User: What is the target?

Reply: It is a spore coat protein from Clostridia, or possibly one domain of it. The site is mostly helical, with a short loop at one edge.

User: Here is the target sequence: MANQKQQIAVKNLLSLNDILGAEKLCYEKLEAYIEQAKDKELIALLTDLKQSAQAHYGAVYNYLKSHQQ

And here is the starting antibody Fv: VH: QVQLVESGGGVVQPGRSLRLSCAASGFTFSDYSMHWVRQAPGKGLEWVAVMRYDGLFEDYVDSVKGRFTISRDNSKNTLYLQMNRLRAEDTAVYYCARRKRITAEDEEPSKSYGLDVWGQGTTVTVSS VL: DIQMTQSPSSLSASVGDRVTITCRASQGIIFQLGWYQQKPGKAPKRLIYADDNLESGVPSRFSGSGSGTEFTLTISSVQPEDFVTYYCLQSNSYPYTFGGGTKVEIK

This is the structural model for those sequences.
Amino acid sequence: MANQKQQIAVKNLLSLNDILGAEKLCYEKLEAYIEQAKDKELIALLTDLKQSAQAHYGAVYNYLKSHQQ
Amino acid sequence: QVQLVESGGGVVQPGRSLRLSCAASGFTFSDYSMHWVRQAPGKGLEWVAVMRYDGLFEDYVDSVKGRFTISRDNSKNTLYLQMNRLRAEDTAVYYCARRKRITAEDEEPSKSYGLDVWGQGTTVTVSS
Amino acid sequence: DIQMTQSPSSLSASVGDRVTITCRASQGIIFQLGWYQQKPGKAPKRLIYADDNLESGVPSRFSGSGSGTEFTLTISSVQPEDFVTYYCLQSNSYPYTFGGGTKVEIK
């Protein structure tokens, strides 16, 4: 048994894994839209949204790692 | 077979110019953003410049801004680096490398992250 | 600009050892960290892309892990051909930046 990880309910684990998938997909779409965009203000907005998706993914990922058996 | 071949390196005096070429084959060149990366003798890798797949965006590392110009000719499948006012610290092996553009329809866009294929490099020596 | 701090700068190992190399980014770059191998006199070769994905044809003894700002490359059992130099690269934003490199040397 790993003493370094707290237990997490199976239902919450599945929900957080779904959120990880959604955040990764959001990030991937934003990368594609940025590469096609020509308007500088739109690019700046999409870049901010991309960075938010990276942060959300990282936060959920770290939570799951600290609670995984 | 995907291939990138650099040419145009040589030995030049400080203050002179050189133009590097990178010939691409085995892939659709206009689907890729192209990059120059250099490595000074005995040193690590330093990113130098990017030219976007469509030719409408470029950027440079600060140390070469105003001196180097990256360009591409999609009809010739060739990337260029015009290097002006060369300095001793520009002495390096220069690599070209590619990054595939990402589209909203890509099923595995993560494969496009980073620089997947590199040329073997061309050597630039700037010495008095 | 995003600073990449790679450690150690060099290490010594025997064939079969587990080797771990670390890169730290000055800001979050999740998804955009790659690992590259460079043999003397050769161009770099990508080993790992998007933090932890193994490039096709790269031996399974190589693995990447990490999140946000801290990333590791692990060689589970180092082989004679692995005693070369390794670099991480962030491709999140321009300028792209490499770690300083890690030379893996035979004991």
């Amino acid at each position: 048994m790993a003493n370094q990880k707290q237990q997490i309910a199976v239902k919450n684990l599945l929900s957080l894994n779904d959120i990880l998938g959604a955040e990764k997909l959001c990030y991937e779409k934003l990368e594609a839209y940025i590469e096609q965009a020509k308007d500088k203000e739109l690019i700046a907005l999409l870049t901010d949204l991309k960075q938010s998706a990276q942060a959300h993914y990282g936060a959920v990922y770290n939570y799951l790692k600290s609670h995984q058996q | 077979q995907v291939q990138l071949v650099e040419s145009g390196g040589g030995v030049v005096q400080p203050g002179r110019s050189l133009r590097l070429s990178c010939a691409a084959s085995g892939f659709t060149f206009s689907d890729y953003s192209m990059h120059w990366v250099r490595q000074a003798p005995g040193k690590g890798l330093e990113w130098v410049a990017v030219m976007r797949y469509d030719g409408l965006f470029e950027d440079y590392v600060d140390s070469v801004k105003g001196r180097f110009t990256i360009s591409r000719d999609n009809s010739k499948n060739t990337l260029y680096l015009q290097m002006n006012r060369l300095r001793a610290e520009d002495t390096a092996v220069y690599y070209c490398a590619r990054r595939k553009r990402i589209t909203a329809e890509d099923e595995e866009p993560s494969k496009s992250y980073g620089l997947d294929v590199w040329g073997q490099g061309t050597t630039v020596t700037v010495s008095s | 600009d995003i600073q990449m701090t790679q450690s150690p700068s060099s290490l010594s190992a025997s064939v079969g050892d587990r080797v771990t190399i670390t890169c730290r980014a000055s800001q979050g770059i999740i998804f955009q960290l790659g690992w590259y191998q460079q043999k003397p006199g050769k161009a770099p070769k990508r080993l790992i892309y998007a933090d932890d994905n193994l490039e096709s044809g790269v031996p399974s003894r190589f693995s990447g892990s990490g999140s946000g700002t801290e990333f590791t490359l692990t060689i589970s059992s180092v082989q004679p051909e692995d005693f070369v130099t390794y670099y991480c690269l962030q491709s999140n934003s321009y300028p792209y930046t490499f770690g300083g490199g890690t030379k893996v040397e035979i004991k």

How are designs compared?

Reply: Structures and outcomes all come from comparing predicted interfaces, and nothing is measured. Each design is judged against the current lead, initially the starting antibody. Numbering is sequential along each chain; antibody residues are marked heavy or light, and unmarked residues are the target's.

User: True or false: heavy L56H/F57I costs the antibody some predicted binding.

Reply: False; predicted binding improves, and this becomes the current lead. In CDR-H2, heavy H56 rests against K38 as leucine does, while heavy I57 grazes I43, where phenylalanine has no steady contact. Neither swap can be credited alone.

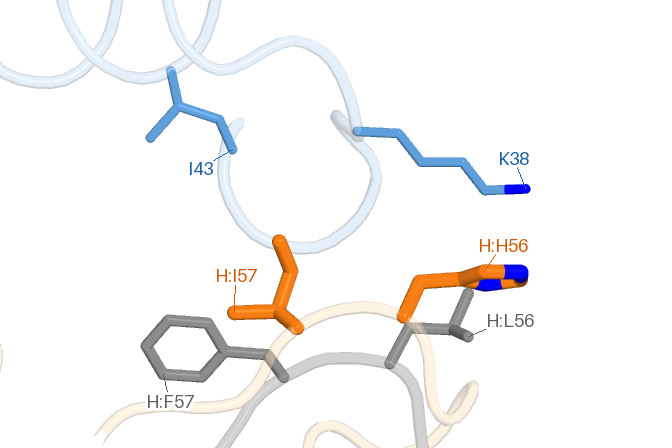
Heavy L56H/F57I near target K38 and I43, with old side chains gray, new ones orange and target residues blue. Only one of the repeated predictions is pictured each time, with dashes for its possible hydrogen bonds; the description keeps to bonds found in a majority of the models.

User: Is heavy R101K with light I30L bad news?

Reply: Neither good nor bad in the model, so the lead stands. Heavy 101 in CDR-H3 stays positive and only brushes E35. Light 30 in CDR-L1 stays hydrophobic, lying against Q54 and Y57 and keeping its backbone hydrogen bond to Q54.

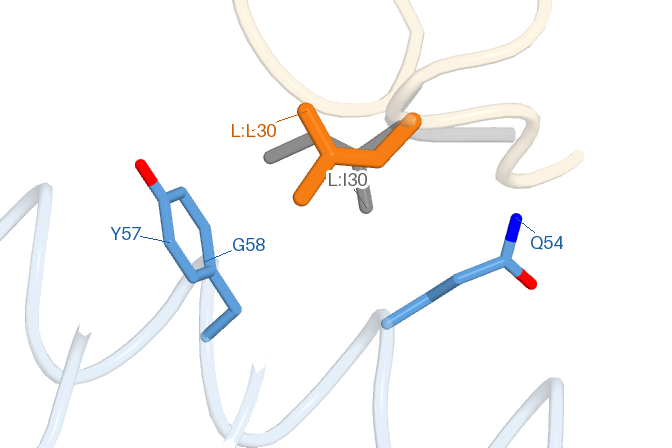
Light I30L with target Q54, Y57 and G58.

User: Judge heavy H56G with light N92D: does modelled binding drop?

Reply: Yes, it is predicted to drop. Glycine gives up the K38 contact. In CDR-L3, light D92 trades hydrogen bonds to K50 and Q54 for one to Y27, and puts negative charge near E31. Light I30 also loses its Q54 bond. Either swap could be responsible.

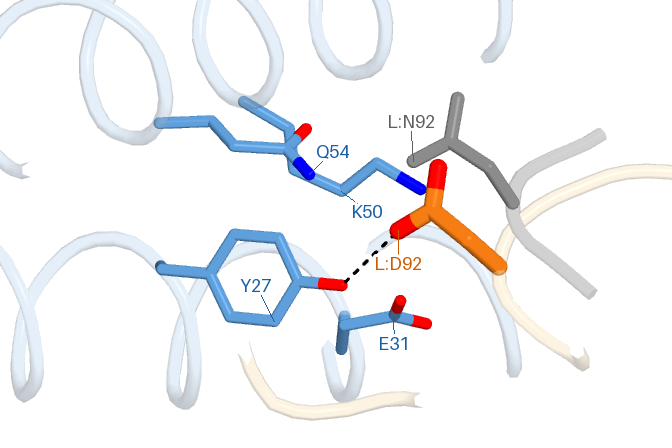
Light N92D with target Y27, E31, K50 and Q54.

User: True or false: heavy T103S with light F31Y weakens predicted binding.

Reply: True, predicted binding weakens. Light F31 in CDR-L1 nestles against K24, Y27 and Y57; tyrosine loses Y57, perhaps because its hydroxyl fits poorly. Heavy 103 in CDR-H3 loses only a faint touch on Q36. Contacts form elsewhere without compensating, and the swaps' effects cannot be separated.

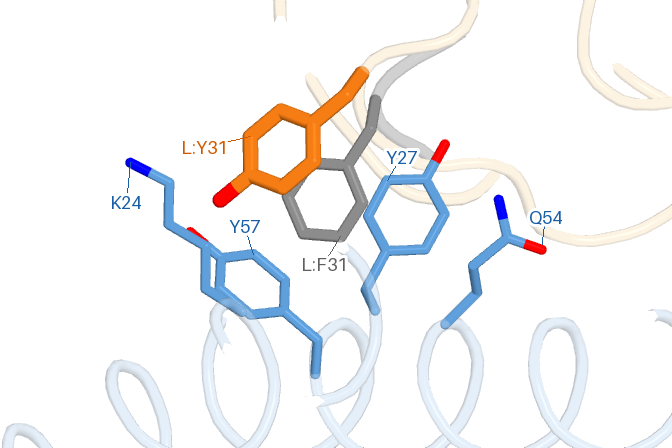
Light F31Y with target K24, Y27, Q54 and Y57.

User: Is light F31H bad news?

Reply: Yes, the prediction is worse. The smaller, more polar ring keeps K24 but leaves both tyrosines. Heavy Y113 also comes off Y27, and hydrogen bonds to K29 and Q54 disappear. This patch seems to prefer a large nonpolar ring.

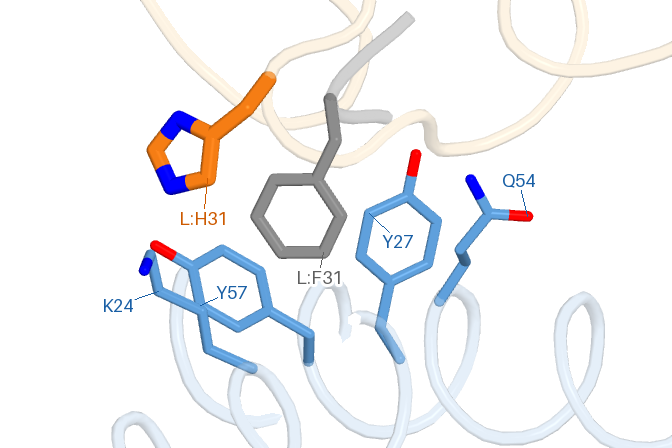
Light F31H with target K24, Y27, Q54 and Y57.

User: Does heavy Y53S lower modelled binding?

Reply: Yes, it falls sharply in the model. Heavy Y53 in CDR-H2 hydrogen-bonds to the backbone of E35, whereas serine makes no steady contact, probably for lack of reach. Heavy H56 leaves K38 too, and a new salt bridge from heavy R99 to E31 does not compensate.

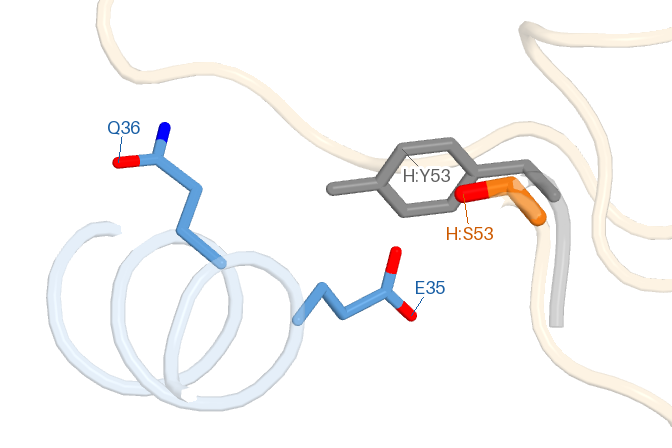
Heavy Y53S with target E35 and Q36.

User: True or false: heavy Y53E with light I29Q costs predicted binding.

Reply: True, some predicted binding is lost. Glutamate replaces the bond to E35 with a like charge beside it, a plausible penalty even though heavy R99 gains salt bridges. In CDR-L1, light 29 goes from skimming Q54 to contacting Y57 and bonding to Q54 through its backbone, while light I30 loses its own Q54 bond. Either swap may contribute.

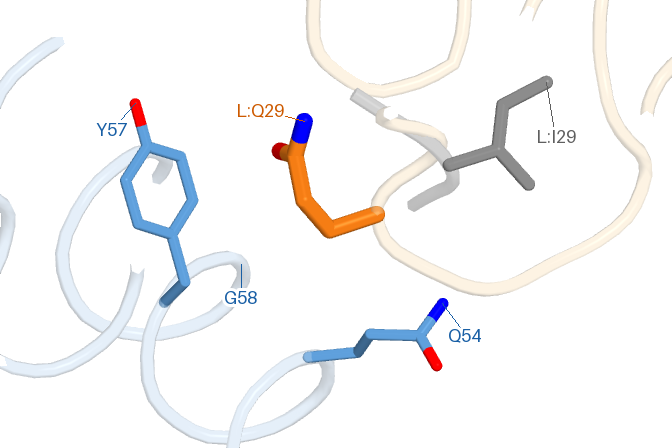
Light I29Q with target Q54, Y57 and G58, the old binder overlaid on the new pose.

User: Is light I29N bad news?

Reply: Yes, it is predicted to bind less well. Light N29 gains a backbone hydrogen bond to Q54, but light I30 loses both its bond and its packing there, and heavy Y113 leaves Y27. Isoleucine may help hold the loop in register.

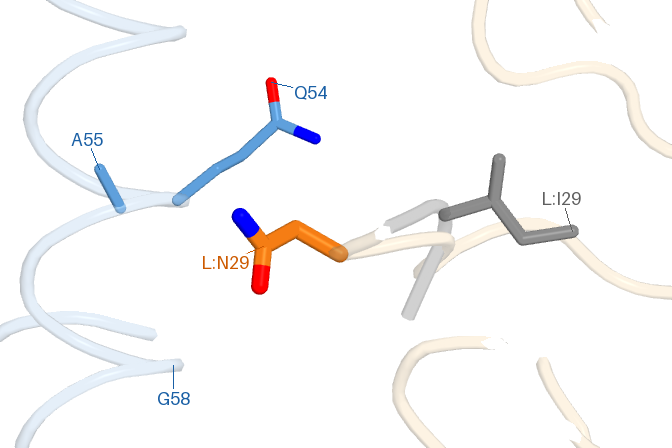
Light I29N with target Q54, A55 and G58, the old binder overlaid on the new pose.

User: Judge light Q32R: does predicted binding drop?

Reply: No, predicted binding climbs, making this the current lead. Glutamine in CDR-L1 hydrogen-bonds to Y27 and E31; arginine lies against Y27 and forms a salt bridge with E31. Heavy R99 also pairs with E35, though a bond to K29 goes. Positive charge likely suits this acidic helix face.

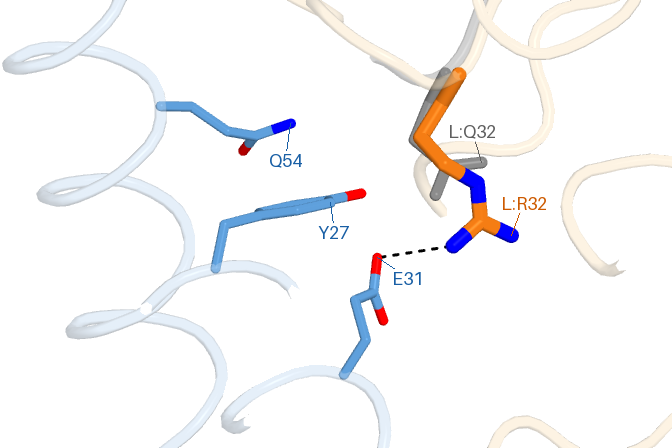
Light Q32R with target Y27, E31 and Q54.

User: True or false: heavy D54E/T103S costs modelled binding.

Reply: True, and heavily: the prediction no longer places the antibody with confidence. In the lead, heavy D54 in CDR-H2 just grazes K38 and heavy T103 grazes A32. Such faint contacts do not explain the result.

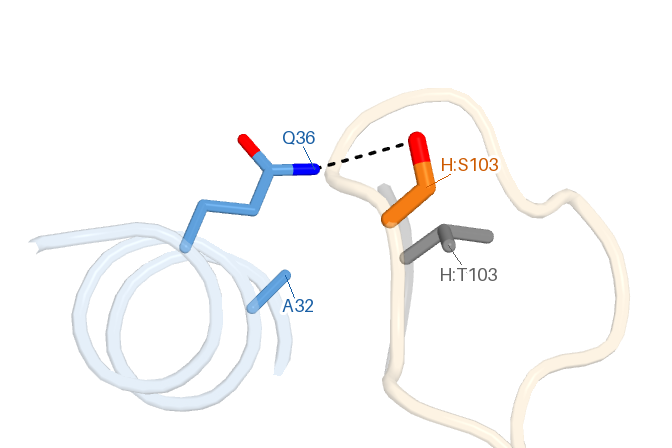
Heavy T103S with target A32 and Q36.

User: Is light N92R bad news?

Reply: Yes, very bad in the model. Arginine lies along Q51 and Q54 and still hydrogen-bonds to Q54, but the backbone bond to K50 is gone. Light R32 also switches from packing against Y27 to hydrogen-bonding with it. The long side chain may crowd this spot.

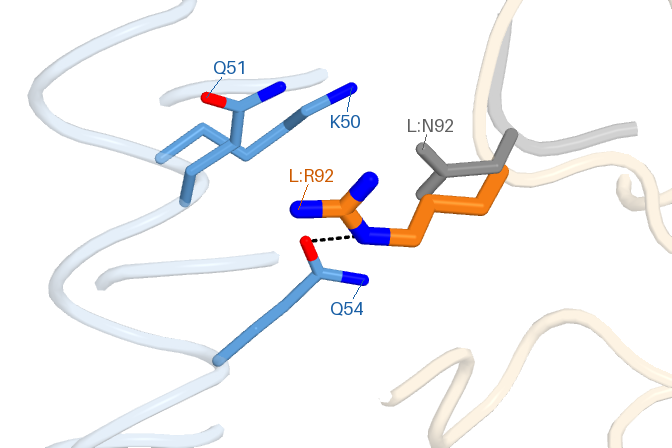
Light N92R with target K50, Q51 and Q54.

User: Does heavy Y53T lower predicted binding?

Reply: Yes, steeply, with no reliable pose predicted. The lead's tyrosine both rests on E35 and bonds to its backbone. As with serine, a hydroxyl on a short side chain seems to be no substitute.

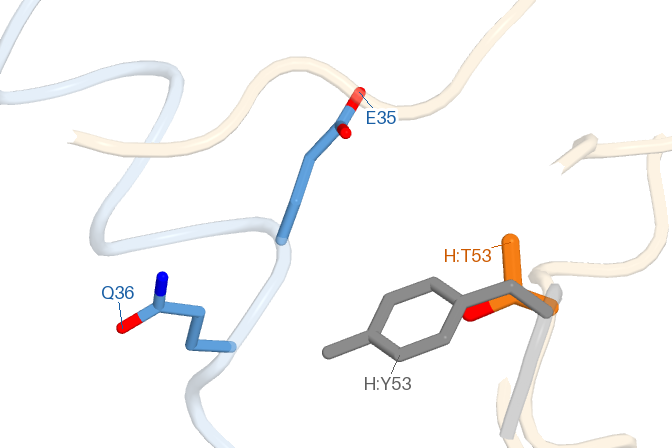
Heavy Y53T with target E35 and Q36.

User: True or false: light S93L costs predicted binding.

Reply: False; predicted binding rises, and this is now the current lead. Serine in CDR-L3 has no steady partner, while leucine reaches Q51, probably covering its nonpolar stem. Light N92 adds a hydrogen bond to K50. The gain comes despite light R32 now sitting near the like-charged K50.

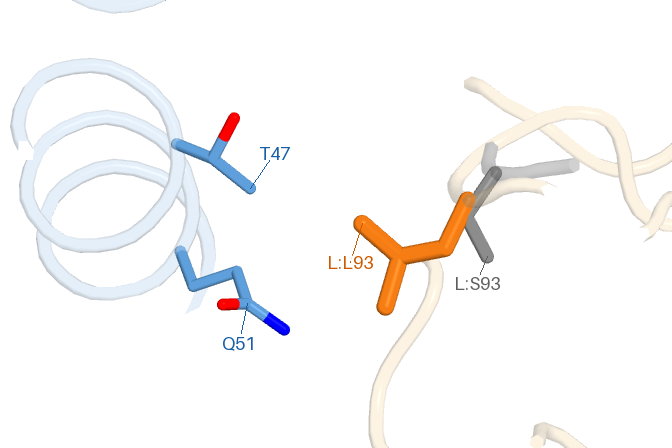
Light S93L with target T47 and Q51.

User: Is light N92H bad news?

Reply: Yes, the prediction is much worse. Histidine keeps the backbone bond to K50, bonds to Y27 and presses against Y27, K50 and Q54, but loses asparagine's side-chain bonds to K50 and Q54. Light I30 loses its Q54 bond and heavy Y113 leaves Y27, suggesting the ring disturbs its neighbours.

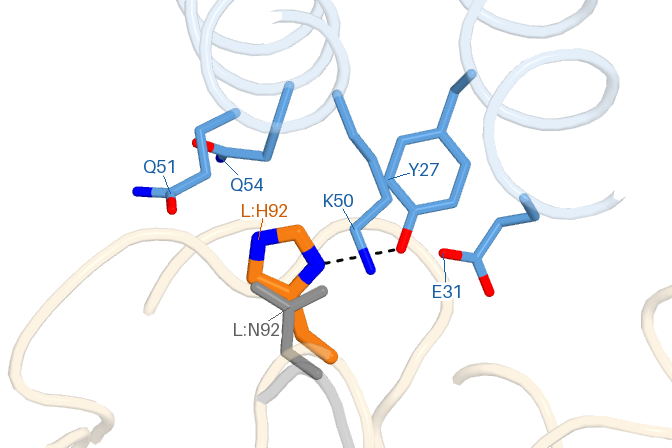
Light N92H with target Y27, E31, K50, Q51 and Q54.

User: Judge light F31I: does modelled binding drop?

Reply: Yes, modelled binding plunges and the pose shifts. Isoleucine keeps only K24. Light I30 moves onto K24 and Y27, while the heavy chain loses contacts with A32, E35 and K38. Hydrophobicity alone appears insufficient without phenylalanine's flat ring.

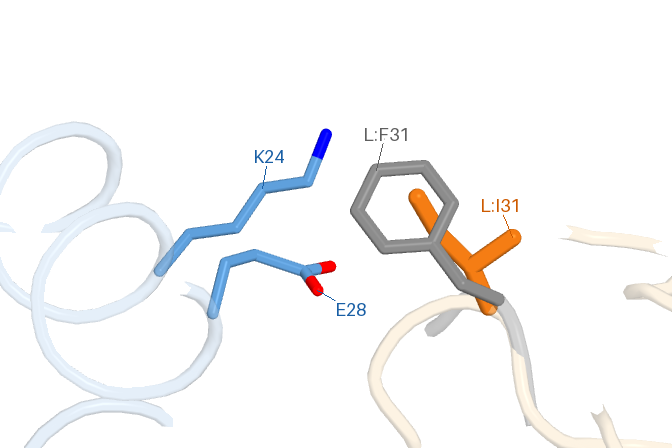
Light F31I with target K24 and E28, the old binder overlaid on the new pose.

User: True or false: heavy I102P costs predicted binding.

Reply: True; the predicted loss is large and the pose uncertain. Heavy I102 in CDR-H3 covers E31, A32 and E35 and makes a backbone hydrogen bond to E35. Proline lacks a backbone NH and restricts the loop, which could undo both roles.

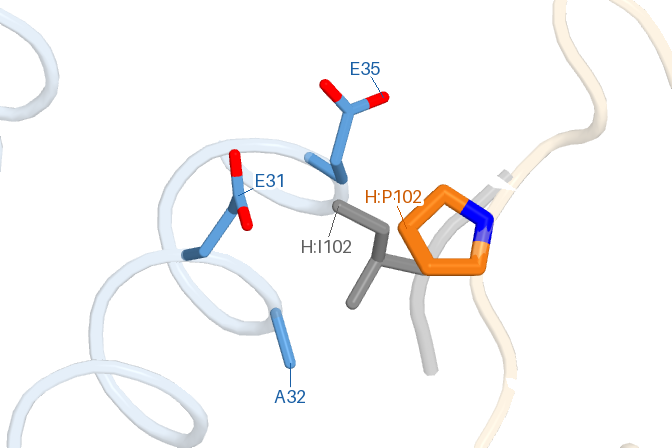
Heavy I102P with target E31, A32 and E35.

User: Is heavy P109H bad news?

Reply: Yes, it fares far worse in the model. Proline sits against E28, which histidine hardly reaches, and heavy Y113 comes off Y27. Proline's rigidity may set the shape of CDR-H3.

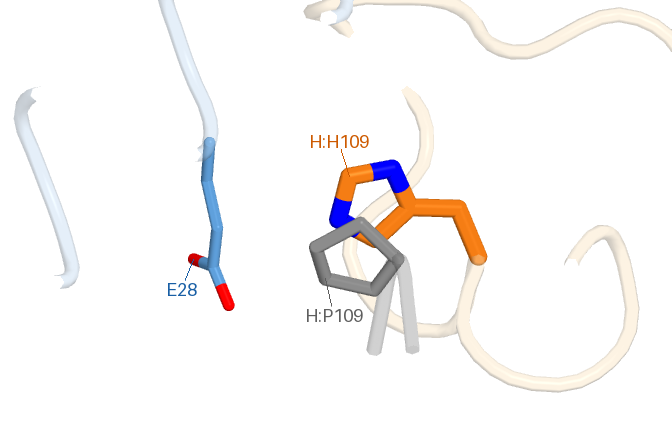
Heavy P109H with target E28.

User: Does heavy Y53F lower predicted binding?

Reply: No, predicted binding holds about steady, and the lead stays. Phenylalanine loses the hydrogen bond to the E35 backbone but packs against that residue. Given serine, threonine and glutamate, the ring seems to matter more than the hydroxyl.

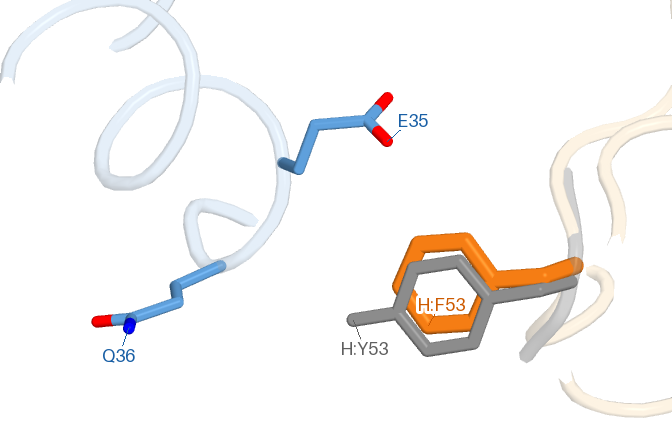
Heavy Y53F with target E35 and Q36.

User: Which design comes out best?

Reply: The one with heavy L56H/F57I and light Q32R/S93L. It is predicted to bind far better than the start, with a confidently modelled interface.

Its sequence is: VH: QVQLVESGGGVVQPGRSLRLSCAASGFTFSDYSMHWVRQAPGKGLEWVAVMRYDGHIEDYVDSVKGRFTISRDNSKNTLYLQMNRLRAEDTAVYYCARRKRITAEDEEPSKSYGLDVWGQGTTVTVSS VL: DIQMTQSPSSLSASVGDRVTITCRASQGIIFRLGWYQQKPGKAPKRLIYADDNLESGVPSRFSGSGSGTEFTLTISSVQPEDFVTYYCLQSNLYPYTFGGGTKVEIK

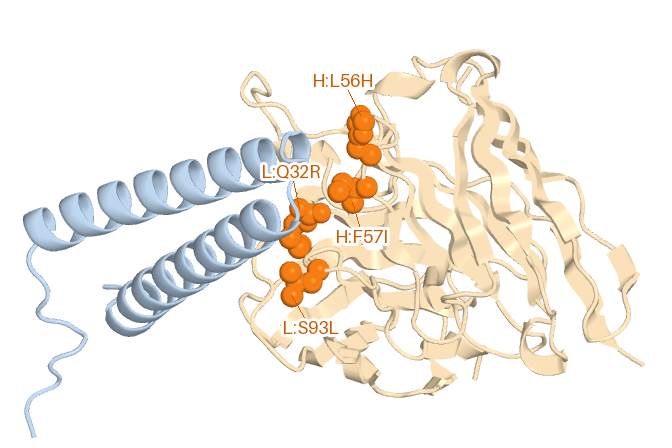
The final complex, target pale blue and binder pale orange, with side chains that differ from the start as orange spheres.

User: What does this target want from a binder?

Reply: The predictions favor phenylalanine at light 31 against K24, Y27 and Y57, and arginine at light 32 to meet E31. Light 92 suits a compact amide bonding to K50 and Q54, with leucine at light 93 against Q51. Light 30 appears to accept isoleucine or leucine.

On the heavy chain, they favor an aromatic ring at 53 and isoleucine at 102 around E35, and proline at 109 against E28. Heavy H56 and I57, favored as a pair, cover K38 and I43. Heavy R52, R99 and Y113 contact the target too, but no swap tests them.

The predictions argue against short side chains at heavy 53, proline at heavy 102, histidine at heavy 109, polar residues at light 29, bulk at light 92 and replacing light F31. Acidic residues beside E31 or E35 also look unfavorable, though they appear only in paired swaps.